The starting design is a 124-residue nanobody that lays its CDR3 along a strand of small ribosomal subunit protein uS10 from Gluconacetobacter diazotrophicus, with CDR1 and CDR2 resting on a neighbouring helix. Every structure and binding outcome here comes from computation, with no experiment behind it.

Target: MDNQNIRIRLKAYDHRVLDNSTKEIVNTAKRTGARVRGPIPLPTHIEKFTVNRSPHVDKKSREQFEIRTHRRLLDIVEPTPQTVDALMKLDLAAGVDVEIKL

Starting nanobody: QVQLVESGGGLVQAGGSLRLSCAASGRIERFLYLGWFRRAPGKEREFVATIVSETGRTFYTDSVKGRFTISRDHAKNTVSLQMNSLRPEDTAVYYCAASNMLQGPTDPEKYKYWGQGTRVTVSA

Structure prediction before any mutation:
Amino acid sequence: MDNQNIRIRLKAYDHRVLDNSTKEIVNTAKRTGARVRGPIPLPTHIEKFTVNRSPHVDKKSREQFEIRTHRRLLDIVEPTPQTVDALMKLDLAAGVDVEIKL
Amino acid sequence: QVQLVESGGGLVQAGGSLRLSCAASGRIERFLYLGWFRRAPGKEREFVATIVSETGRTFYTDSVKGRFTISRDHAKNTVSLQMNSLRPEDTAVYYCAASNMLQGPTDPEKYKYWGQGTRVTVSA
């Protein structure tokens, strides 16, 4: 790893918000002189929940609910100190989680 | 898994000082933020101080500015909180924490790694 590259994982329930925030991060990295690899989609994480209904619905048919988390991965190559500082100052939309691996 | 272990807690008189230390099992350079949070009896966990591991930039909650100083030492792989001019309202369990989440350096929900806590009691 050499600690020169930054790997970024983005997650959100709304894929449109996710892609907009990903673009902001990419543009910010490029403006600070870094290069970017990706973004690439990662498999959507699906969590399923089963809800028991009232006794009048005591059948095999149960309701299942899904929460889908969309994900993106990108690498910032040759980041500068200005790159990290600029990323920390971004005002990203609510509903996006951005994890960095240094 | 990364493990964080706090030390330095104890009983101190108002106006006194304590230095908390947090040892990490992994290199602290891998975290974006290293921080201290506290939980007073009957209250929610609150932000105290955070340091950006790479740059040393610091963040403090208003009630501790000028009294507390967060620092990190990459060679010793520790993060420390120097607490001066302690007040009874600083009484709490203090937790060391680490995060790689870009947003929310002061938001405890963005911190994935937590220590077990060290108790600080400030007597009047």

Numbering is sequential along each chain, not an antibody scheme, and residues are the binder's unless assigned to the target. N100 and L102 pair backbone to backbone with target I100 and V98, respectively, and binder L102 also lies against target L87 and M88. M101 covers target D97, V98 and E99. Q103 hydrogen-bonds to the backbone of target V96 and V98, and K110 forms a salt bridge with target D97. L32, Y33 and V52 gather around target M88. Each step mutates the parent, meaning the best design so far.

Step 1, R30→M + Y33→L, leaves predicted binding about the same. Position 30 only grazes target L102 either way, and leucine takes over the tyrosine's contact with target M88, suggesting that the ring is dispensable. T55 gains target P81, while E54 comes near the like-charged target D2. The parent stays.

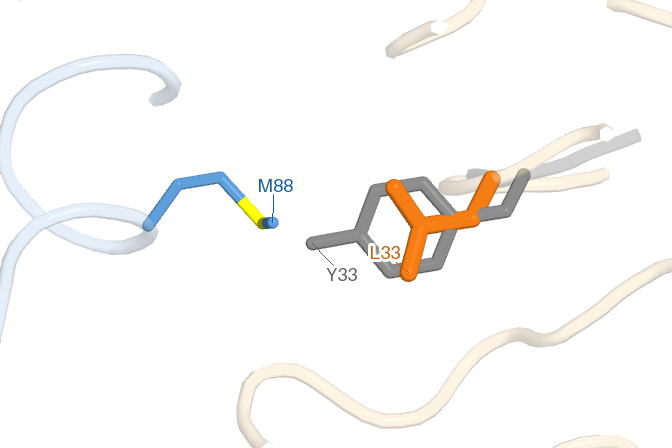
Y33→L beside target M88, with the old side chain gray, the new one orange and the target residue blue. Each close-up shows one of several predicted models, with close polar atoms joined by dashes; the text counts only contacts that most of the models share.

Step 2, M101→K + Q103→A, is predicted to impair binding and is dropped. No reliable pose emerges, so the new contacts are unknown. Alanine cannot make glutamine's side-chain hydrogen bonds, and lysine puts a charge where methionine lay across the target strand. Either could be costly.

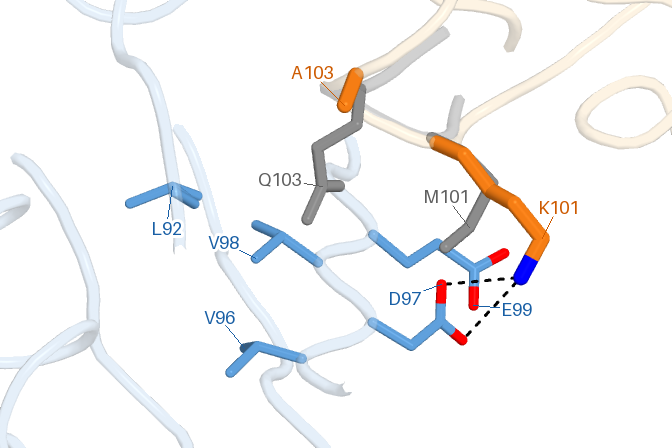
M101→K + Q103→A with target L92 and V96 through E99.

For step 3, E29→D + F31→Q, the predicted effect is strongly negative. The nanobody cannot be placed with confidence, and the pair is discarded. Both original residues merely brush target L102, so their contacts do not explain a loss this large.

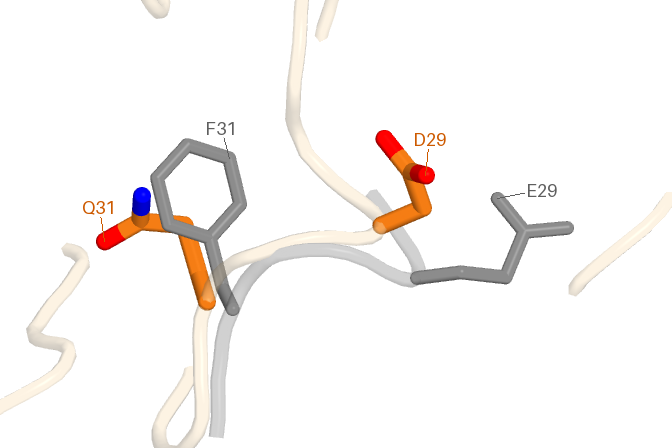
E29→D + F31→Q, with no target residue near enough to draw.

In step 4, N100→V + Q103→Y is expected to hurt badly, and the parent stands. The pose is again uncertain. Both original amide side chains hydrogen-bond to the target backbone. Valine has no polar side-chain group and tyrosine is bulkier and stiffer than glutamine, so either may disturb the fit along the strand.

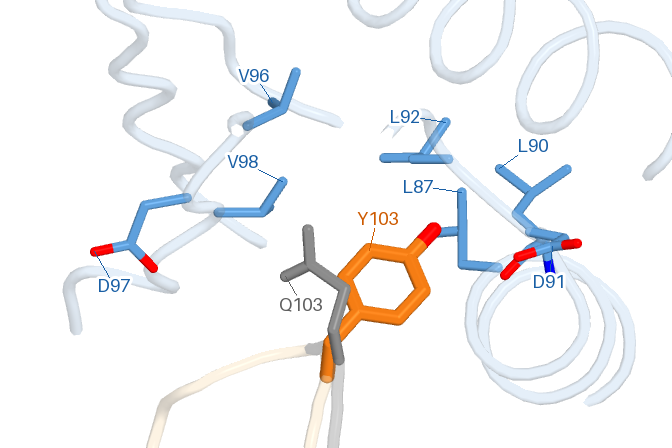
Q103→Y among target residues including L87, L92, V96 and V98.

Step 5 makes M101→N + Q103→R, with a negative predicted effect. N101 trades methionine's broad packing for a hydrogen bond to target D97. R103 bonds to the backbone of target L92, A93 and V96 and lies against target L92 and V98. Since the arginine looks well engaged, lost packing at 101 is a plausible cause, though it is not isolated. Neither mutation is kept.

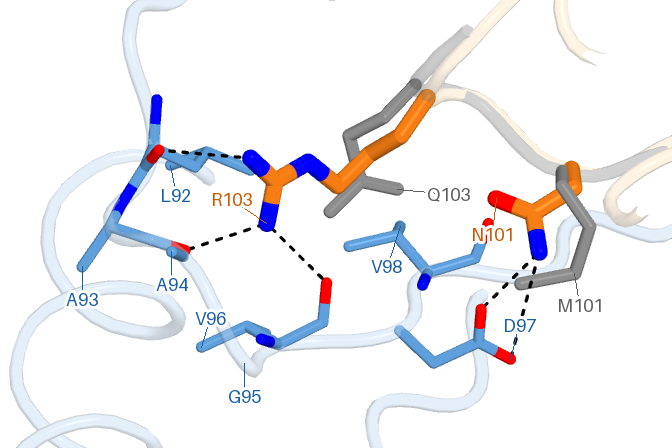
M101→N + Q103→R along target L92 through V98.

Step 6, L32→M + Y33→L + E54→F + M101→Y, is predicted to impair binding. F54 reaches target I6, P79 and V84, and Y101 covers the same stretch as methionine, but the pose shifts. Positions 32, 33 and 102 loosen their hold on target M88, Q103 loses its bond to target V96, and the K110 salt bridge breaks. The new CDR2 packing apparently fails to offset these losses, and the set is dropped.

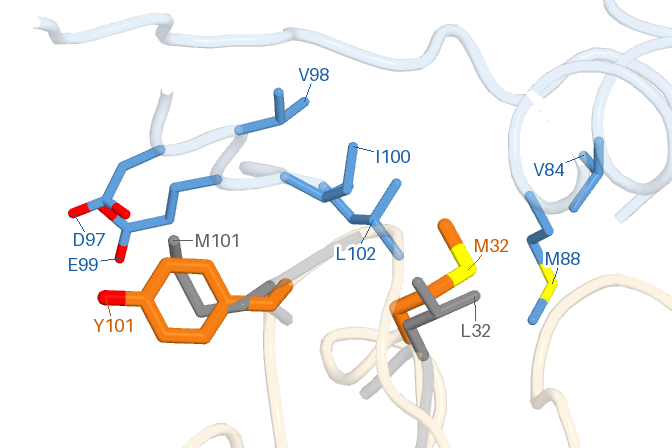
M101→Y + L32→M with target V84, M88, D97 through I100, and L102.

Step 7, Q103→R + P105→R, is predicted to improve binding and becomes the parent. Glutamine bonded to the backbone of target V96 and V98, whereas arginine reaches that of target L92, A93 and V96. Its long side chain carries several hydrogen-bond donors, a good match for a loop's exposed carbonyls. R105 makes no lasting target contact, so R103 is the likelier contributor, although the two are not tested apart.

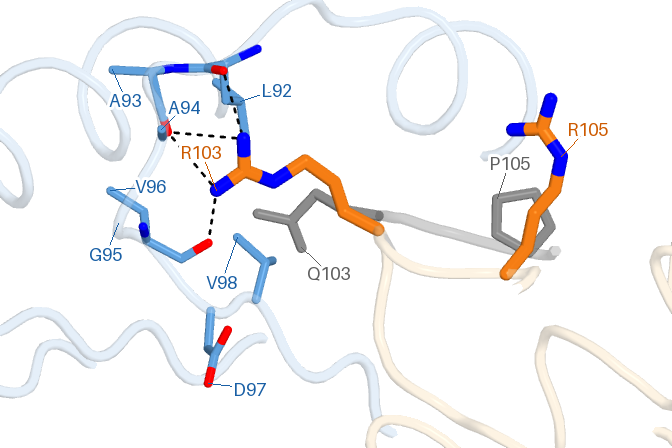
Q103→R + P105→R with target L92 through V98.

In step 8, E29→D + E54→L + N100→S + M101→Y is expected to help, and all four carry forward. Where E54 hardly met target V84, L54 nestles against target M1, V84 and L102, a nonpolar patch that should suit leucine better than a carboxylate. S100 keeps the backbone pairing with target I100 but lacks asparagine's extra bond, Y101 packs only against target E99, and D29 stays peripheral. F59 gains target M88 as L32 and Y33 ease off it. The contacts point toward position 54 without proving its role.

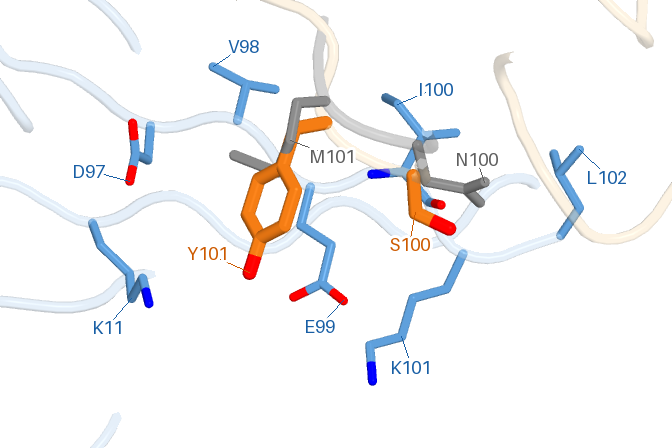
N100→S + M101→Y with target K11 and D97 through L102.

Step 9, F31→N + Y33→F, makes little predicted difference and is not kept. N31 skims target L102 as phenylalanine did. F33 sits closer against target M88 and R27 gains a salt bridge with target D2, while R103 loses its packing against target L92. These shifts may roughly cancel.

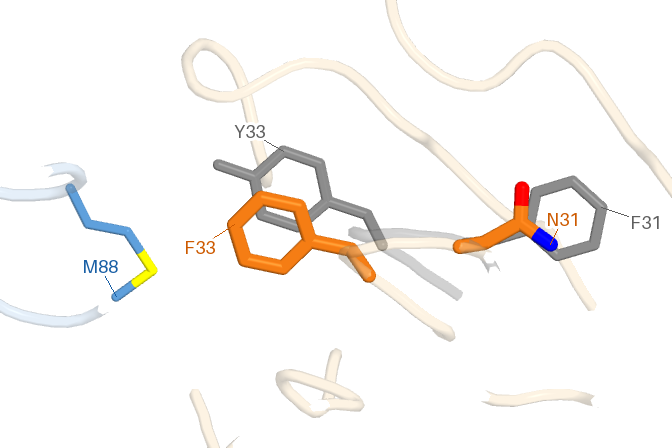
F31→N + Y33→F with target M88.

The predicted effect of step 10, F31→Y + S100→N, is about neutral, so the parent holds. Y31 remains marginal. N100 keeps the backbone pairing and adds packing against target I100, but L54 leaves target V84 and the K110 salt bridge is lost. Serine and asparagine both seem able to support the strand pairing.

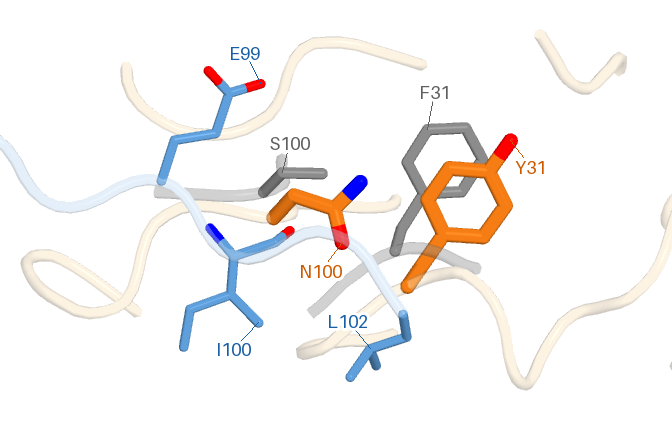
F31→Y + S100→N near target E99, I100 and L102.

Step 11, S53→W + R103→M, is expected to hurt and is dropped. M103 still touches target L92, but its side chain cannot donate hydrogen bonds to the loop. W53 finds no stable partner, and its neighbours L54 and T55 lose target L102 and V84, respectively. Both lost polarity at 103 and added bulk in CDR2 could contribute.

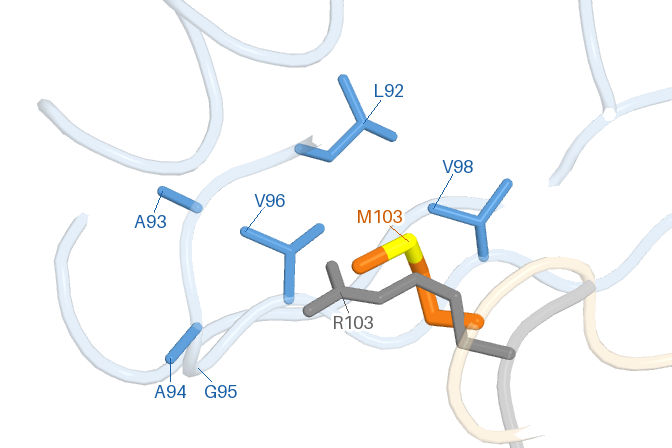
R103→M beside target L92 through V96 and V98.

With R30→E + F31→V + S100→N + R103→K in step 12, predicted binding is essentially unchanged, as is the parent. Positions 30 and 31 stay at the fringe, and N100 regains its extra bond to the backbone of target I100. K103 gives up arginine's hydrogen bonds but finds the backbone of target L90 and still packs against target L92. Another long donor therefore seems acceptable, at least in this combination.

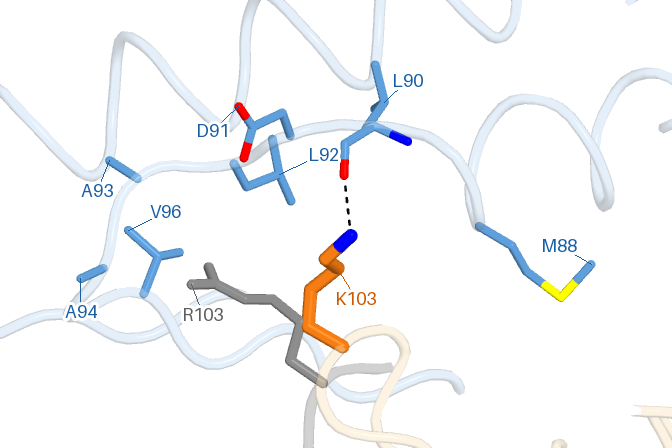
R103→K with target M88, L90 through A94, and V96.

Step 13, L54→M + T55→I, has a slightly positive predicted effect and gives the new parent. M54 keeps target M1, V84 and L102 and adds target I6. Threonine met only target V84, while I55 also reaches target P81 and D85. The small gain is consistent with somewhat fuller nonpolar coverage around the start of the helix.

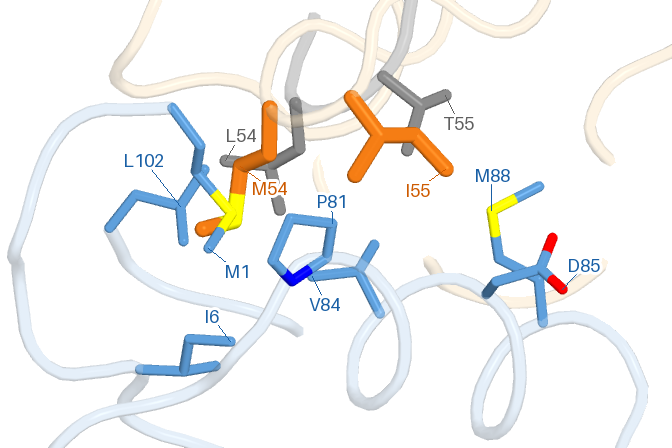
L54→M + T55→I with target residues including M1, I6, P81, V84 and D85.

Step 14, F31→M + V52→E, is predicted to impair binding severely and is discarded. There is no dependable pose to inspect. In the parent, V52 lies against target M88, where a carboxylate would probably be costly to bury. That makes position 52 the stronger suspect, although a contribution from M31 cannot be excluded.

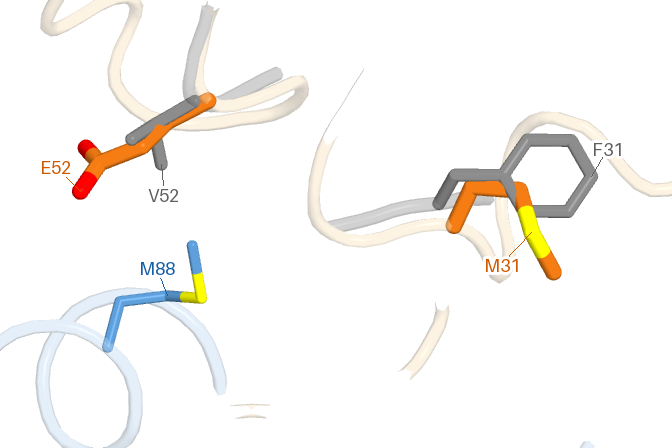
F31→M + V52→E near target M88, with the old binder laid onto the new pose.

For step 15, L32→V + R103→I, the predicted effect is large and negative, and the parent stays. V32 keeps target I100 and gains target M88. I103 packs against target L92 and V98, but the hydrogen bonds to the loop are gone. M54 also loses target I6 and L102, and I55 loses target P81. A branched, nonpolar residue may fit the loop poorly, though the shorter side chain at 32 could share the blame.

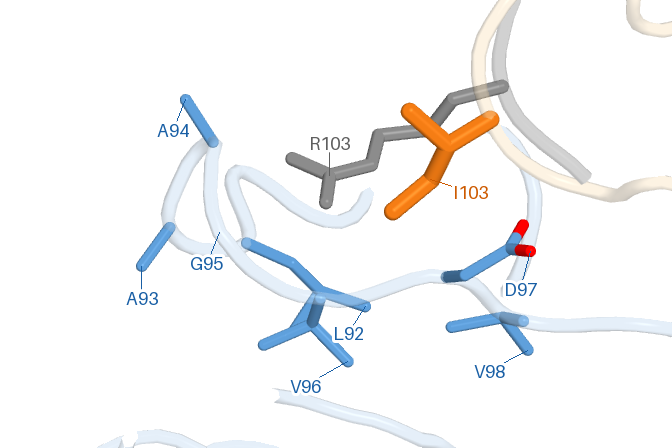
R103→I along target L92 through V98.

Step 16, L32→F + K112→E, is expected to help and is carried forward. Leucine met only target I100, whereas F32 spans target V84, M88 and I100, plausibly filling the nonpolar space between helix and strand. K112 had no lasting contact, and E112 sits near the like-charged target E99, which should be unfavourable. The ring is thus the more likely source of the gain.

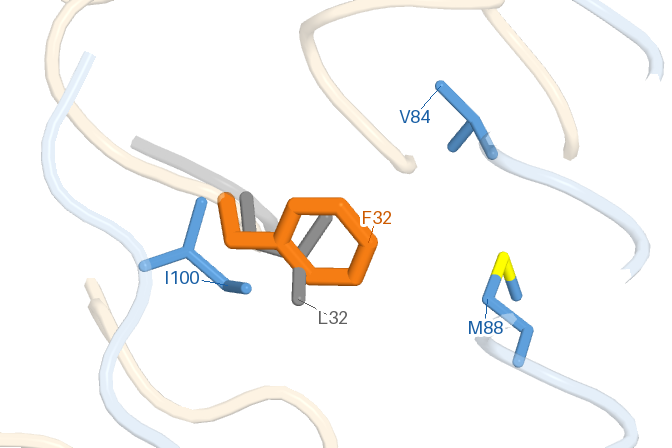
L32→F with target V84, M88 and I100.

Step 17, S100→N + R103→Q, is expected neither to help nor to hurt appreciably and is not kept. Backbone pairing with target I100 persists, and Q103 rests against target L92 without arginine's hydrogen bonds. Their loss costs little here, so missing bonds alone may not explain the outcomes with methionine and isoleucine at 103.

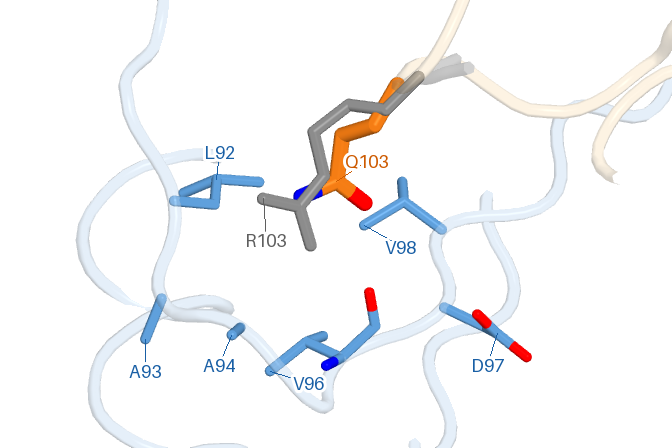
R103→Q with target L92 through A94 and V96 through V98.

The best design is the parent from step 16, predicted to bind far better than the start. It carries E29→D + L32→F + E54→M + T55→I + N100→S + M101→Y + Q103→R + P105→R + K112→E, and its interface is modelled with confidence.

Final nanobody: QVQLVESGGGLVQAGGSLRLSCAASGRIDRFFYLGWFRRAPGKEREFVATIVSMIGRTFYTDSVKGRFTISRDHAKNTVSLQMNSLRPEDTAVYYCAASSYLRGRTDPEKYEYWGQGTRVTVSA

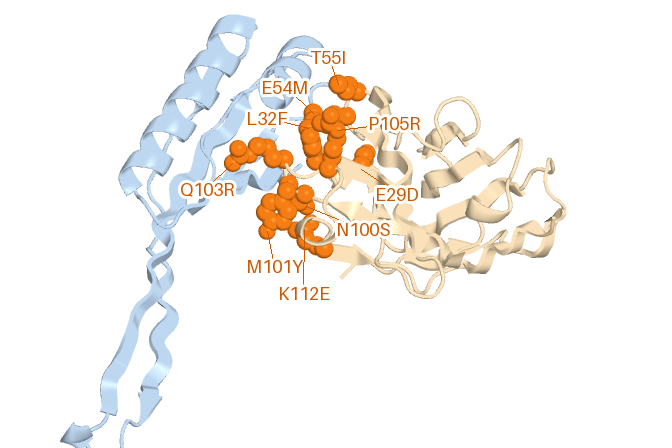
The whole final complex, with the target pale blue, the binder pale orange and side chains that differ from the start as orange spheres.

The predictions favor a binder that pairs with the target's strand and covers the nonpolar surface beside it. Binder positions 100 and 102 supply the backbone pairing with target I100 and V98. Serine or asparagine serves at 100, while leucine at 102, never varied, also reaches target L87 and M88. Position 101 accepts methionine or tyrosine lying across the strand. Position 103 appears to prefer a long polar side chain: arginine bonds to the target loop at L92, A93 and V96, though designs with lysine or glutamine, each alongside N100, fare similarly.

Around the helix, the predictions favor hydrophobic side chains: phenylalanine at 32 between target V84, M88 and I100, valine at 52 on target M88, methionine or leucine at 54, and isoleucine at 55. Salt bridges from R57 to target D85 and from K110 to target D97 flank this core, but neither is tested directly.

The mutations to avoid, all inferred from combined changes, are a negative charge at 52, tryptophan at 53, valine at 32 or 100, lysine or asparagine at 101, and nonpolar or aromatic residues at 103. Position 31 tolerates several replacements, yet glutamine and methionine there both accompany large predicted losses. Added packing looks most useful when it leaves the CDR3 contacts along the strand in place.